How do you grip a surface that mixes greasy side chains, backbone groups that need hydrogen bonds, and charges of both signs? That is the problem this site on 3-oxoacyl-[acyl-carrier-protein] reductase poses for a 69-residue minibinder.

Target sequence: MTDTDSIEAVLKQINEEFGAIDILVNNAGITRDNLLMRMKDDEWTDIMDTNLTSIFRLSKAVLRGMMKKRQGRIINVGSVVGTMGNAGQTNYAAAKAGVIGFTKSMAREVASRGVTVNTVAPGFIETDMTKALNDEQRAATLANVPAGRLGDPREIASAVAFLASPEAAYITGETLHVNGGMYMV

Starting binder: SPFRPGVVVLWVFVFRLEDGREVPARVLQLPPFTEADVTRIARENFERHRRRGGLQPAVEVRLAYRAAL

The two are predicted to dock like this:
């Protein structure tokens, strides 16, 4: 609550000094994996708050400025898990699926004002955690990735950059899947 | 209600054009994107807007402001 009020106050100052936010990238995501039968209430609420509610709060905080200047880009980073699901991740999958619905509804509200709202849905991306995998673990991870490799974080950044560009002005309410063929819609 | 804020970073880049005009780009971003990634996103947005708007190329980009919120 206090942190939300602090963010709104800071954004007001930023708007006065620098102008309205041009690009919001919602890229927060934590995991708290557990089988549903053992999942604790805080494992559920922490994931929903961090991965979904934060998107609502930040999007709401930047929206008025973007609509007033008739220019803005909101890009939400989802996950392939939000459409495929994954055992042990009912909380994470629900939040990431919720991002897709949120993206669509917000896009409909703001499209006439030159603001686009889209989701990028990564598949398996190389991280410090995946760099620690041994060869057998890596092969098991890659078994469902037709490209035969993990994605590079820069490849996700490239998708975000494209959606932020003027060339993407007619793309809104969409989910761009960046997953090496792991999931096809 | 336990809202735990993630680190939210405000980036303000300023692109200086050949004619001396300065054009800001304001990016609000949650980790884990690096500074290089955020700069790339801002630059792509600027360069494509520049071409559509008939603006001169940028001769300099600087990070004018960066703050964790």
């Amino acid at each position: 609550m206090t942190d939300t009020d602090s963010i709104e106050a800071v954004l007001k100052q930023i708007n006065e000094e620098f102008g309205a936010i041009d690009i919001l990238v919602n890229n927060a995501g934590i995991t708290r994996d557990n089988l549903l039968m053992r999942m604790k209430d805080d494992e559920w609420t922490d994931i929903m708050d961090t991965n979904l509610t934060s998107i609502f709060r930040l999007s709401k905080a930047v929206l008025r400025g973007m609509m007033k200047k008739r220019q803005g880009r909101i890009i939400n980073v989802g996950s392939v898990v939000g459409t495929m699901g994954n055992a042990g991740q009912t909380n994470y999958a629900a939040a990431k699926a919720g991002v897709i619905g949120f993206t669509k509804s917000m896009a409909r509200e703001v499209a006439s004002r030159g603001v686009t709202v889209n989701t990028v849905a990564p598949g398996f991306i190389e991280t410090d955690m995946t760099k620690a995998l041994n060869d057998e673990q890596r092969a098991a991870t890659l078994a469902n990735v037709p490209a035969g490799r993990l994605g590079d974080p820069r490849e996700i950044a490239s998708a975000v950059a494209f959606l932020a560009s003027p060339e993407a002005a007619y793309i809104t309410g969409e989910t761009l899947h960046v997953n090496g063929g792991m999931y096809m819609v | 209600s336990p809202f735990r804020p993630g680190v939210v970073v405000l980036w303000v880049f300023v692109f200086r054009l050949e004619d001396g005009r300065e054009v800001p780009a304001r990016v609000l971003q949650l980790p884990p994107f690096t500074e290089a990634d955020v700069t790339r996103i801002a630059r792509e947005n600027f360069e494509r807007h520049r071409r559509r708007g008939g603006l001169q190329p940028a001769v300099e980009v600087r990070l004018a402001y960066r703050a964790a919120l």

All structures and outcomes here are computed predictions, untested by experiment.

The binder's second strand pairs with the target strand containing Ile23 and Val25, while its helix rests against target Ala157, Ala161 and Pro166. Each mutant is built on and compared with the parent sequence, the best design so far. Only an improvement is carried forward.

Does changing binder arginine 40 to tyrosine and arginine 52 to asparagine damage binding?

Result: It doesn't; predicted binding is stable. Tyr40 keeps a hydrogen bond to target Ser158 and removes a like-charge pairing with Arg154, but loses the bond to that residue's backbone. Asn52 meets target Pro166, while binder Arg51 loses its salt bridge to target Glu167. Gains and losses may cancel.

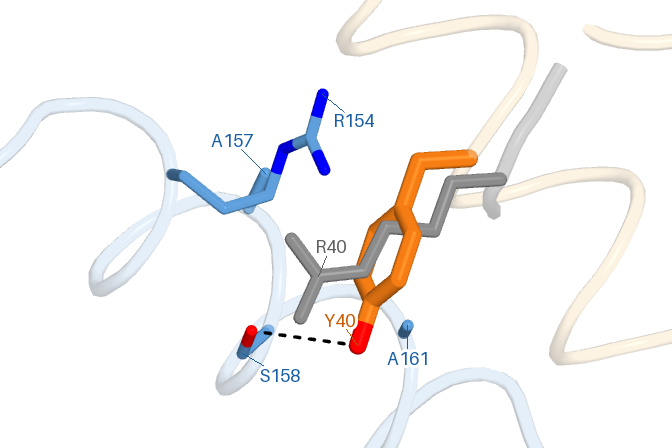
Arginine 40 (gray) to tyrosine (orange), with target Arg154, Ala157 and Ser158 in blue. In every panel, a dashed line is a polar contact in that particular model; some don't hold up in repeat predictions, and the text doesn't count them.

Tighter or looser binding after changing arginine 26 to isoleucine and leucine 69 to arginine?

Result: Looser, by prediction, with no reliable placement of the binder. In the parent sequence, Arg26 forms a salt bridge with target Asp22 and hydrogen bonds to the backbone of Phe18 and Ala20. Isoleucine's side chain can do neither, though putting a charge at 69, beside target Val10, may also cost something.

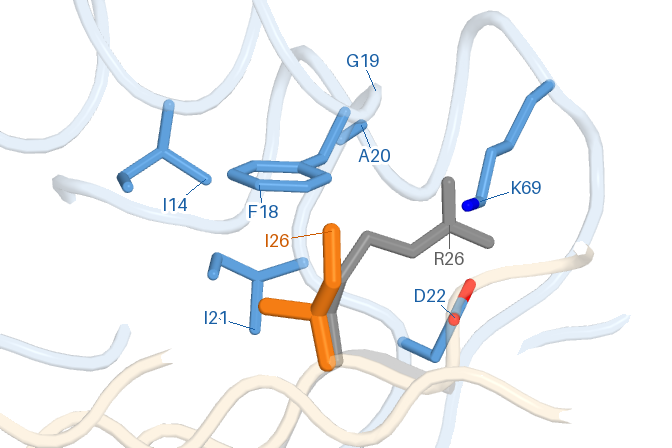
Arginine 26 to isoleucine, with target Phe18, Ala20 and Asp22.

How does the thermodynamic favorability of binding respond to changing glutamine 29 to methionine and arginine 48 to lysine?

Result: It is predicted to go down. Met29 still touches target Val25, and Lys48 lies along target Ser165, Pro166 and Glu167. The cost may lie nearby, where binder Glu44 leaves target Ala161 and binder Arg51 loses its salt bridge.

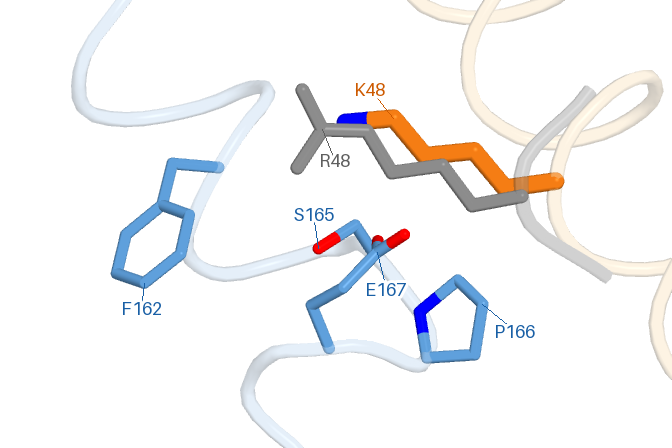
Arginine 48 to lysine, with target Ser165, Pro166 and Glu167.

Does changing tyrosine 65 to phenylalanine hurt binding?

Result: No, modelled binding is essentially unchanged. The ring loses contact with target Ile14 but stays against Phe18, suggesting that the hydroxyl contributes little.

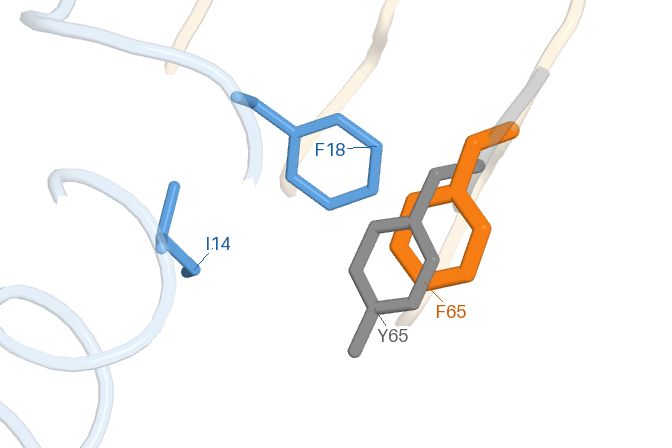
Tyrosine 65 to phenylalanine, with target Ile14 and Phe18.

If you changed leucine 30 to threonine, what would you anticipate?

Result: A predicted improvement, and Thr30 joins the parent sequence. Leucine rests against target Asn26, Asn27, Ala28 and Leu58. Threonine gives up some of that packing but keeps the backbone pairing with target Val25 and adds hydrogen bonds to the backbone of Asn27 and Ala28. A small hydroxyl side chain seems to suit this loop.

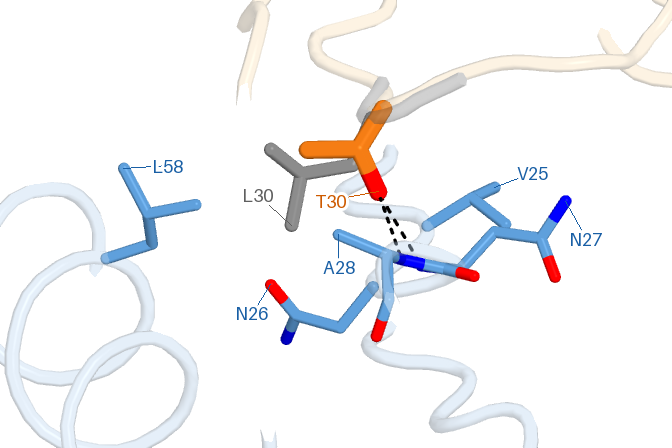
Leucine 30 to threonine, with target Val25, Asn27, Ala28 and Leu58.

Suppose we change glutamine 29 to leucine and arginine 51 to glutamine. Is binding predicted to drop?

Result: Yes, sharply. Leu29 keeps the contact with target Val25, but Gln51 gives up both target Pro166 and the Glu167 salt bridge. Binder Ile41 and Glu44 also lose packing, so the helix may sit less snugly. Neither substitution can be blamed alone.

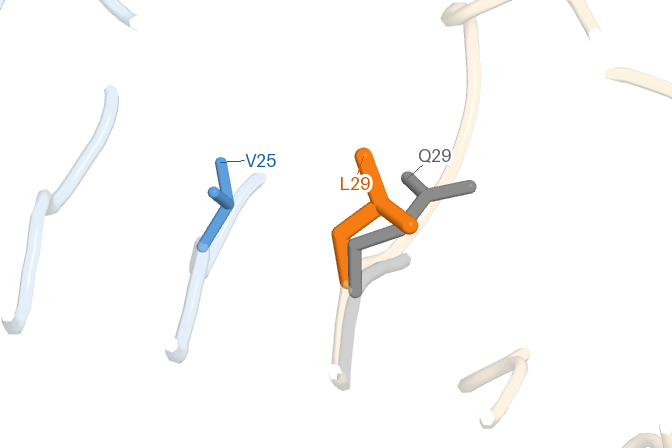
Glutamine 29 to leucine, with target Val25.

Does changing threonine 30 to lysine damage binding?

Result: It does; predicted binding suffers badly, and no dependable bound arrangement emerges. Long, charged lysine probably cannot reproduce threonine's close hydrogen bonds to the target loop.

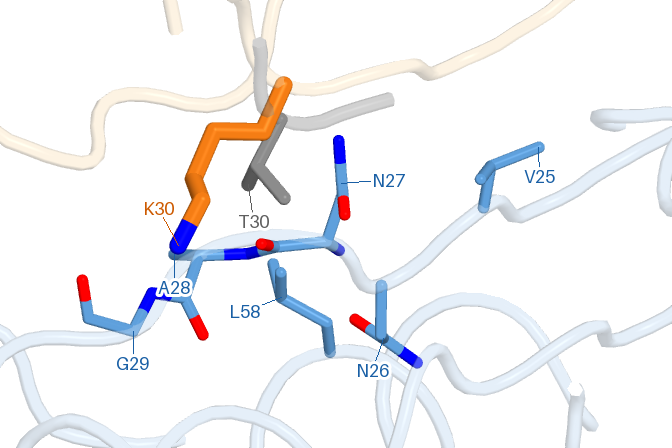
Threonine 30 to lysine, overlaid on the parent's pose, with target Asn27, Ala28 and Leu58.

Tighter or looser after changing aspartate 37 to tryptophan and arginine 48 to glutamine?

Result: Looser, as computed. Trp37 keeps target Ala157 and adds Arg154, while Gln48 replaces a like-charge encounter with target Arg73 with a hydrogen bond. These contacts look helpful and don't explain the decline.

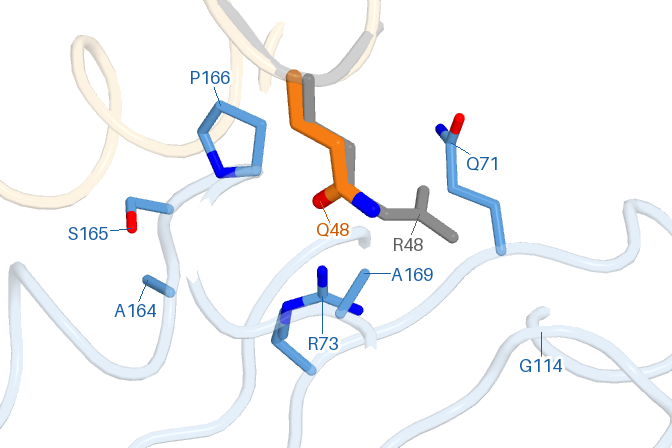
Arginine 48 to glutamine, with target Arg73 and Pro166.

How is the favorability of binding affected by changing isoleucine 41 to methionine and arginine 52 to glutamate?

Result: It is predicted to be about the same. Met41 trades target Ile23 for Ala157 while keeping Val160 and Ala161, so this patch seems to accept either hydrophobic shape. Binder position 52 hardly engages the target before or after.

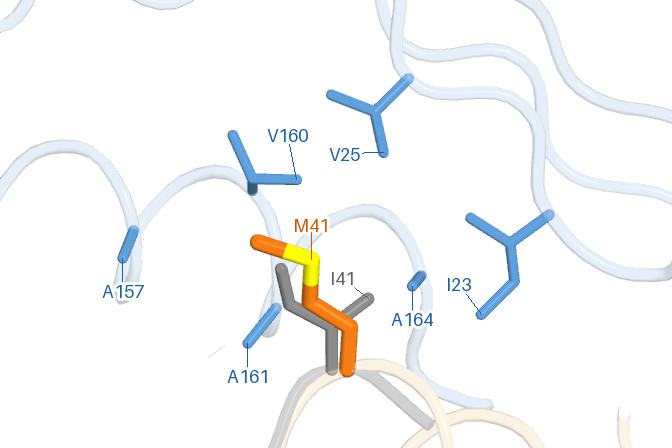
Isoleucine 41 to methionine, with target Ile23, Ala157, Val160 and Ala161.

Does changing arginine 48 to tyrosine and histidine 49 to leucine hurt?

Result: No, predicted binding holds roughly level. Tyr48 lies against target Arg73 and Pro166 without a repelling charge, while Leu49 touches target Gln71 but loses histidine's hydrogen bond to it. One effect may offset the other.

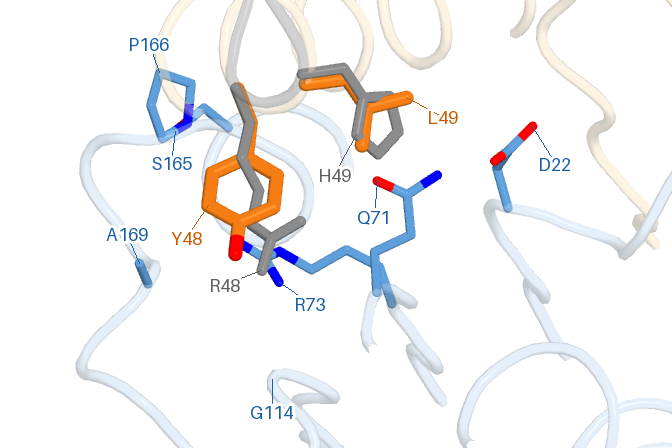
Arginine 48 to tyrosine and histidine 49 to leucine, with target Gln71, Arg73 and Pro166.

What would you expect from changing arginine 26 to glutamine and glutamate 44 to arginine?

Result: A steep decline in predicted binding, and the binder shifts position. Gln26 only grazes the target, losing the network around target Asp22, and Arg44 no longer holds target Ala161 or Ser165. Both mutants lacking Arg26 fare poorly, which suggests it matters, although neither isolates it.

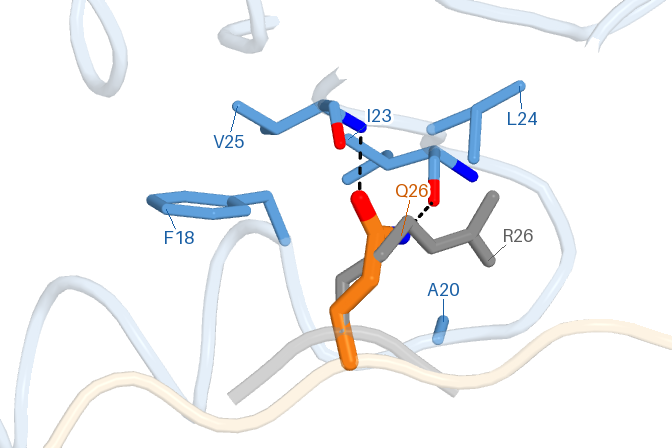
Arginine 26 to glutamine, with the parent overlaid on the mutant's pose beside target Phe18, Ala20 and Ile23.

Assume we change leucine 28 to aspartate and leucine 69 to threonine. Is binding predicted to fall?

Result: Yes, a long way, and the binder's placement becomes uncertain. Leu28 normally nestles among target Leu11, Ile21 and Leu24, where burying a carboxylate is likely to be costly. Losing Leu69, which covers target Val10 and Ile14, may add to the damage.

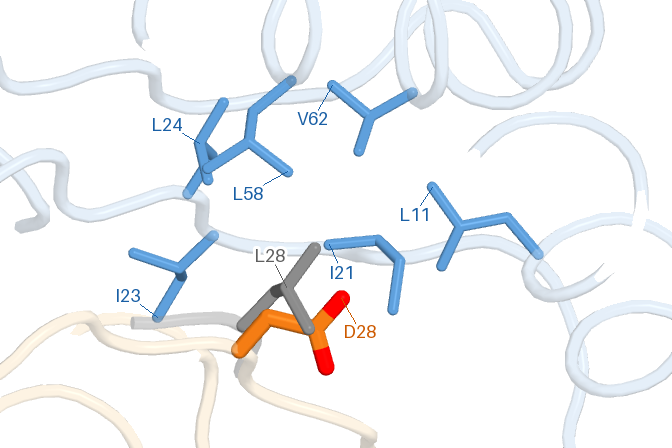
Leucine 28 to aspartate, overlaid on the parent's pose, with target Leu11, Ile21 and Leu24.

Does changing arginine 48 to aspartate and glycine 53 to histidine damage binding?

Result: It doesn't; predicted binding improves greatly, and both substitutions enter the parent sequence. Asp48 turns the like-charge pairing with target Arg73 into a salt bridge. His53 hydrogen bonds to target Gln71, where glycine makes no lasting contact. The mutants with neutral residues at 48 bring no gain, so attraction may matter more than relief from repulsion, but the credit cannot be divided between Asp48 and His53.

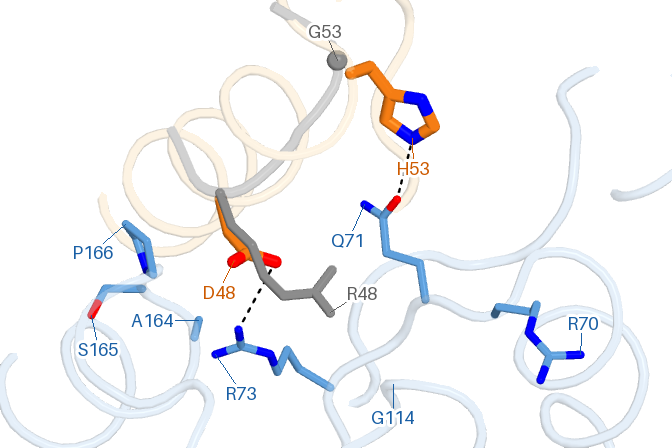
Arginine 48 to aspartate and glycine 53 to histidine, with target Gln71, Arg73 and Pro166.

Tighter or looser after changing leucine 10 to phenylalanine?

Result: Neither, really, in the prediction. The ring keeps target Ile14 and also reaches Phe18 and Ile21, but the extra contact brings no clear benefit.

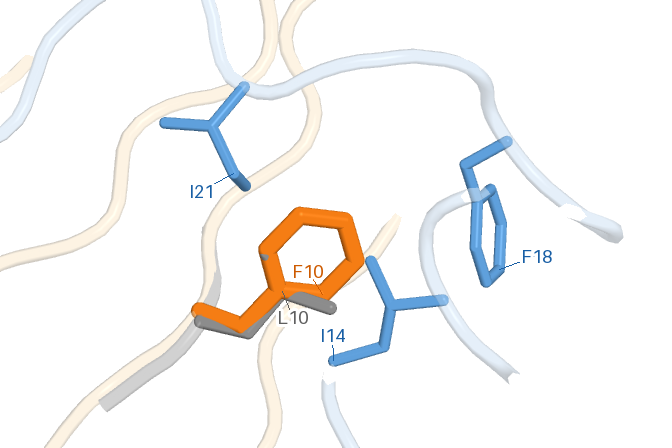
Leucine 10 to phenylalanine, with target Ile14, Phe18 and Ile21.

What happens to the favorability of binding on changing alanine 25 to arginine and glutamine 29 to valine?

Result: It is predicted to go up, and both substitutions are kept. Alanine scarcely reaches target Asp22, whereas Arg25 forms a salt bridge with it. Val29 still touches target Val25, and its branched shape generally suits a strand. Either could help outweigh the lost contacts, which include binder Asn45's hydrogen bond to the target Ala164 backbone.

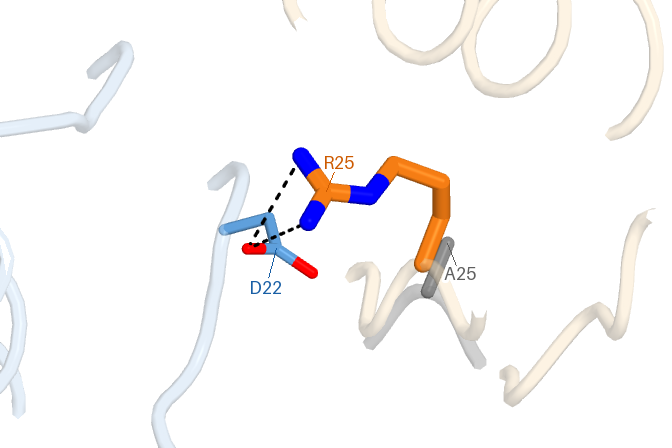
Alanine 25 to arginine, with target Asp22.

This last mutant is the best overall, predicted to bind far better than the start. It carries Arg25, Val29, Thr30, Asp48 and His53.

Final sequence: SPFRPGVVVLWVFVFRLEDGREVPRRVLVTPPFTEADVTRIARENFEDHRRRHGLQPAVEVRLAYRAAL

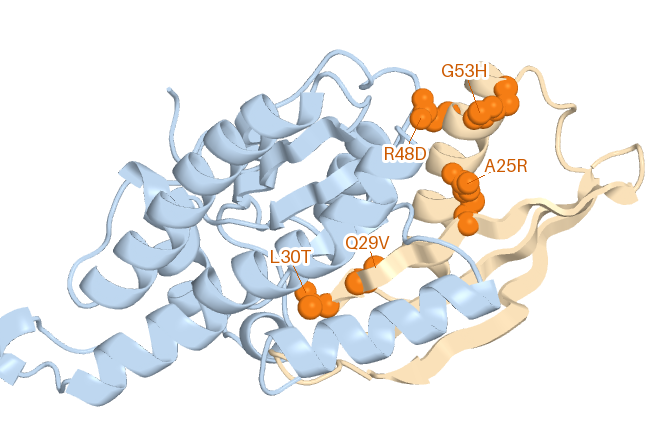
The final complex, with the target pale blue, the binder pale orange and side chains that differ from the start as orange spheres.

The predictions favor a binder strand paired with target Ile23 and Val25, each side chain matched to its surroundings. That means arginines at 25 and 26 around target Asp22, leucine at 28 in the hydrophobic pocket, and threonine at 30 to bond with the target loop. Valine is compatible with position 29.

Along the helix, they favor a hydrophobic residue at 41, aspartate at 48 facing target Arg73, arginine at 51 facing target Glu167, and a hydrogen-bonding partner at 53 for target Gln71. Binder positions 10 and 65 cover the patch around target Phe18 and tolerate conservative changes.

They argue against a charge at 28, a long charged side chain at 30, and giving up the arginines at 26 or 51, though only the warning at 30 rests on a lone substitution. Added bulk shows no clear reward here: every predicted gain comes with a new hydrogen bond or salt bridge.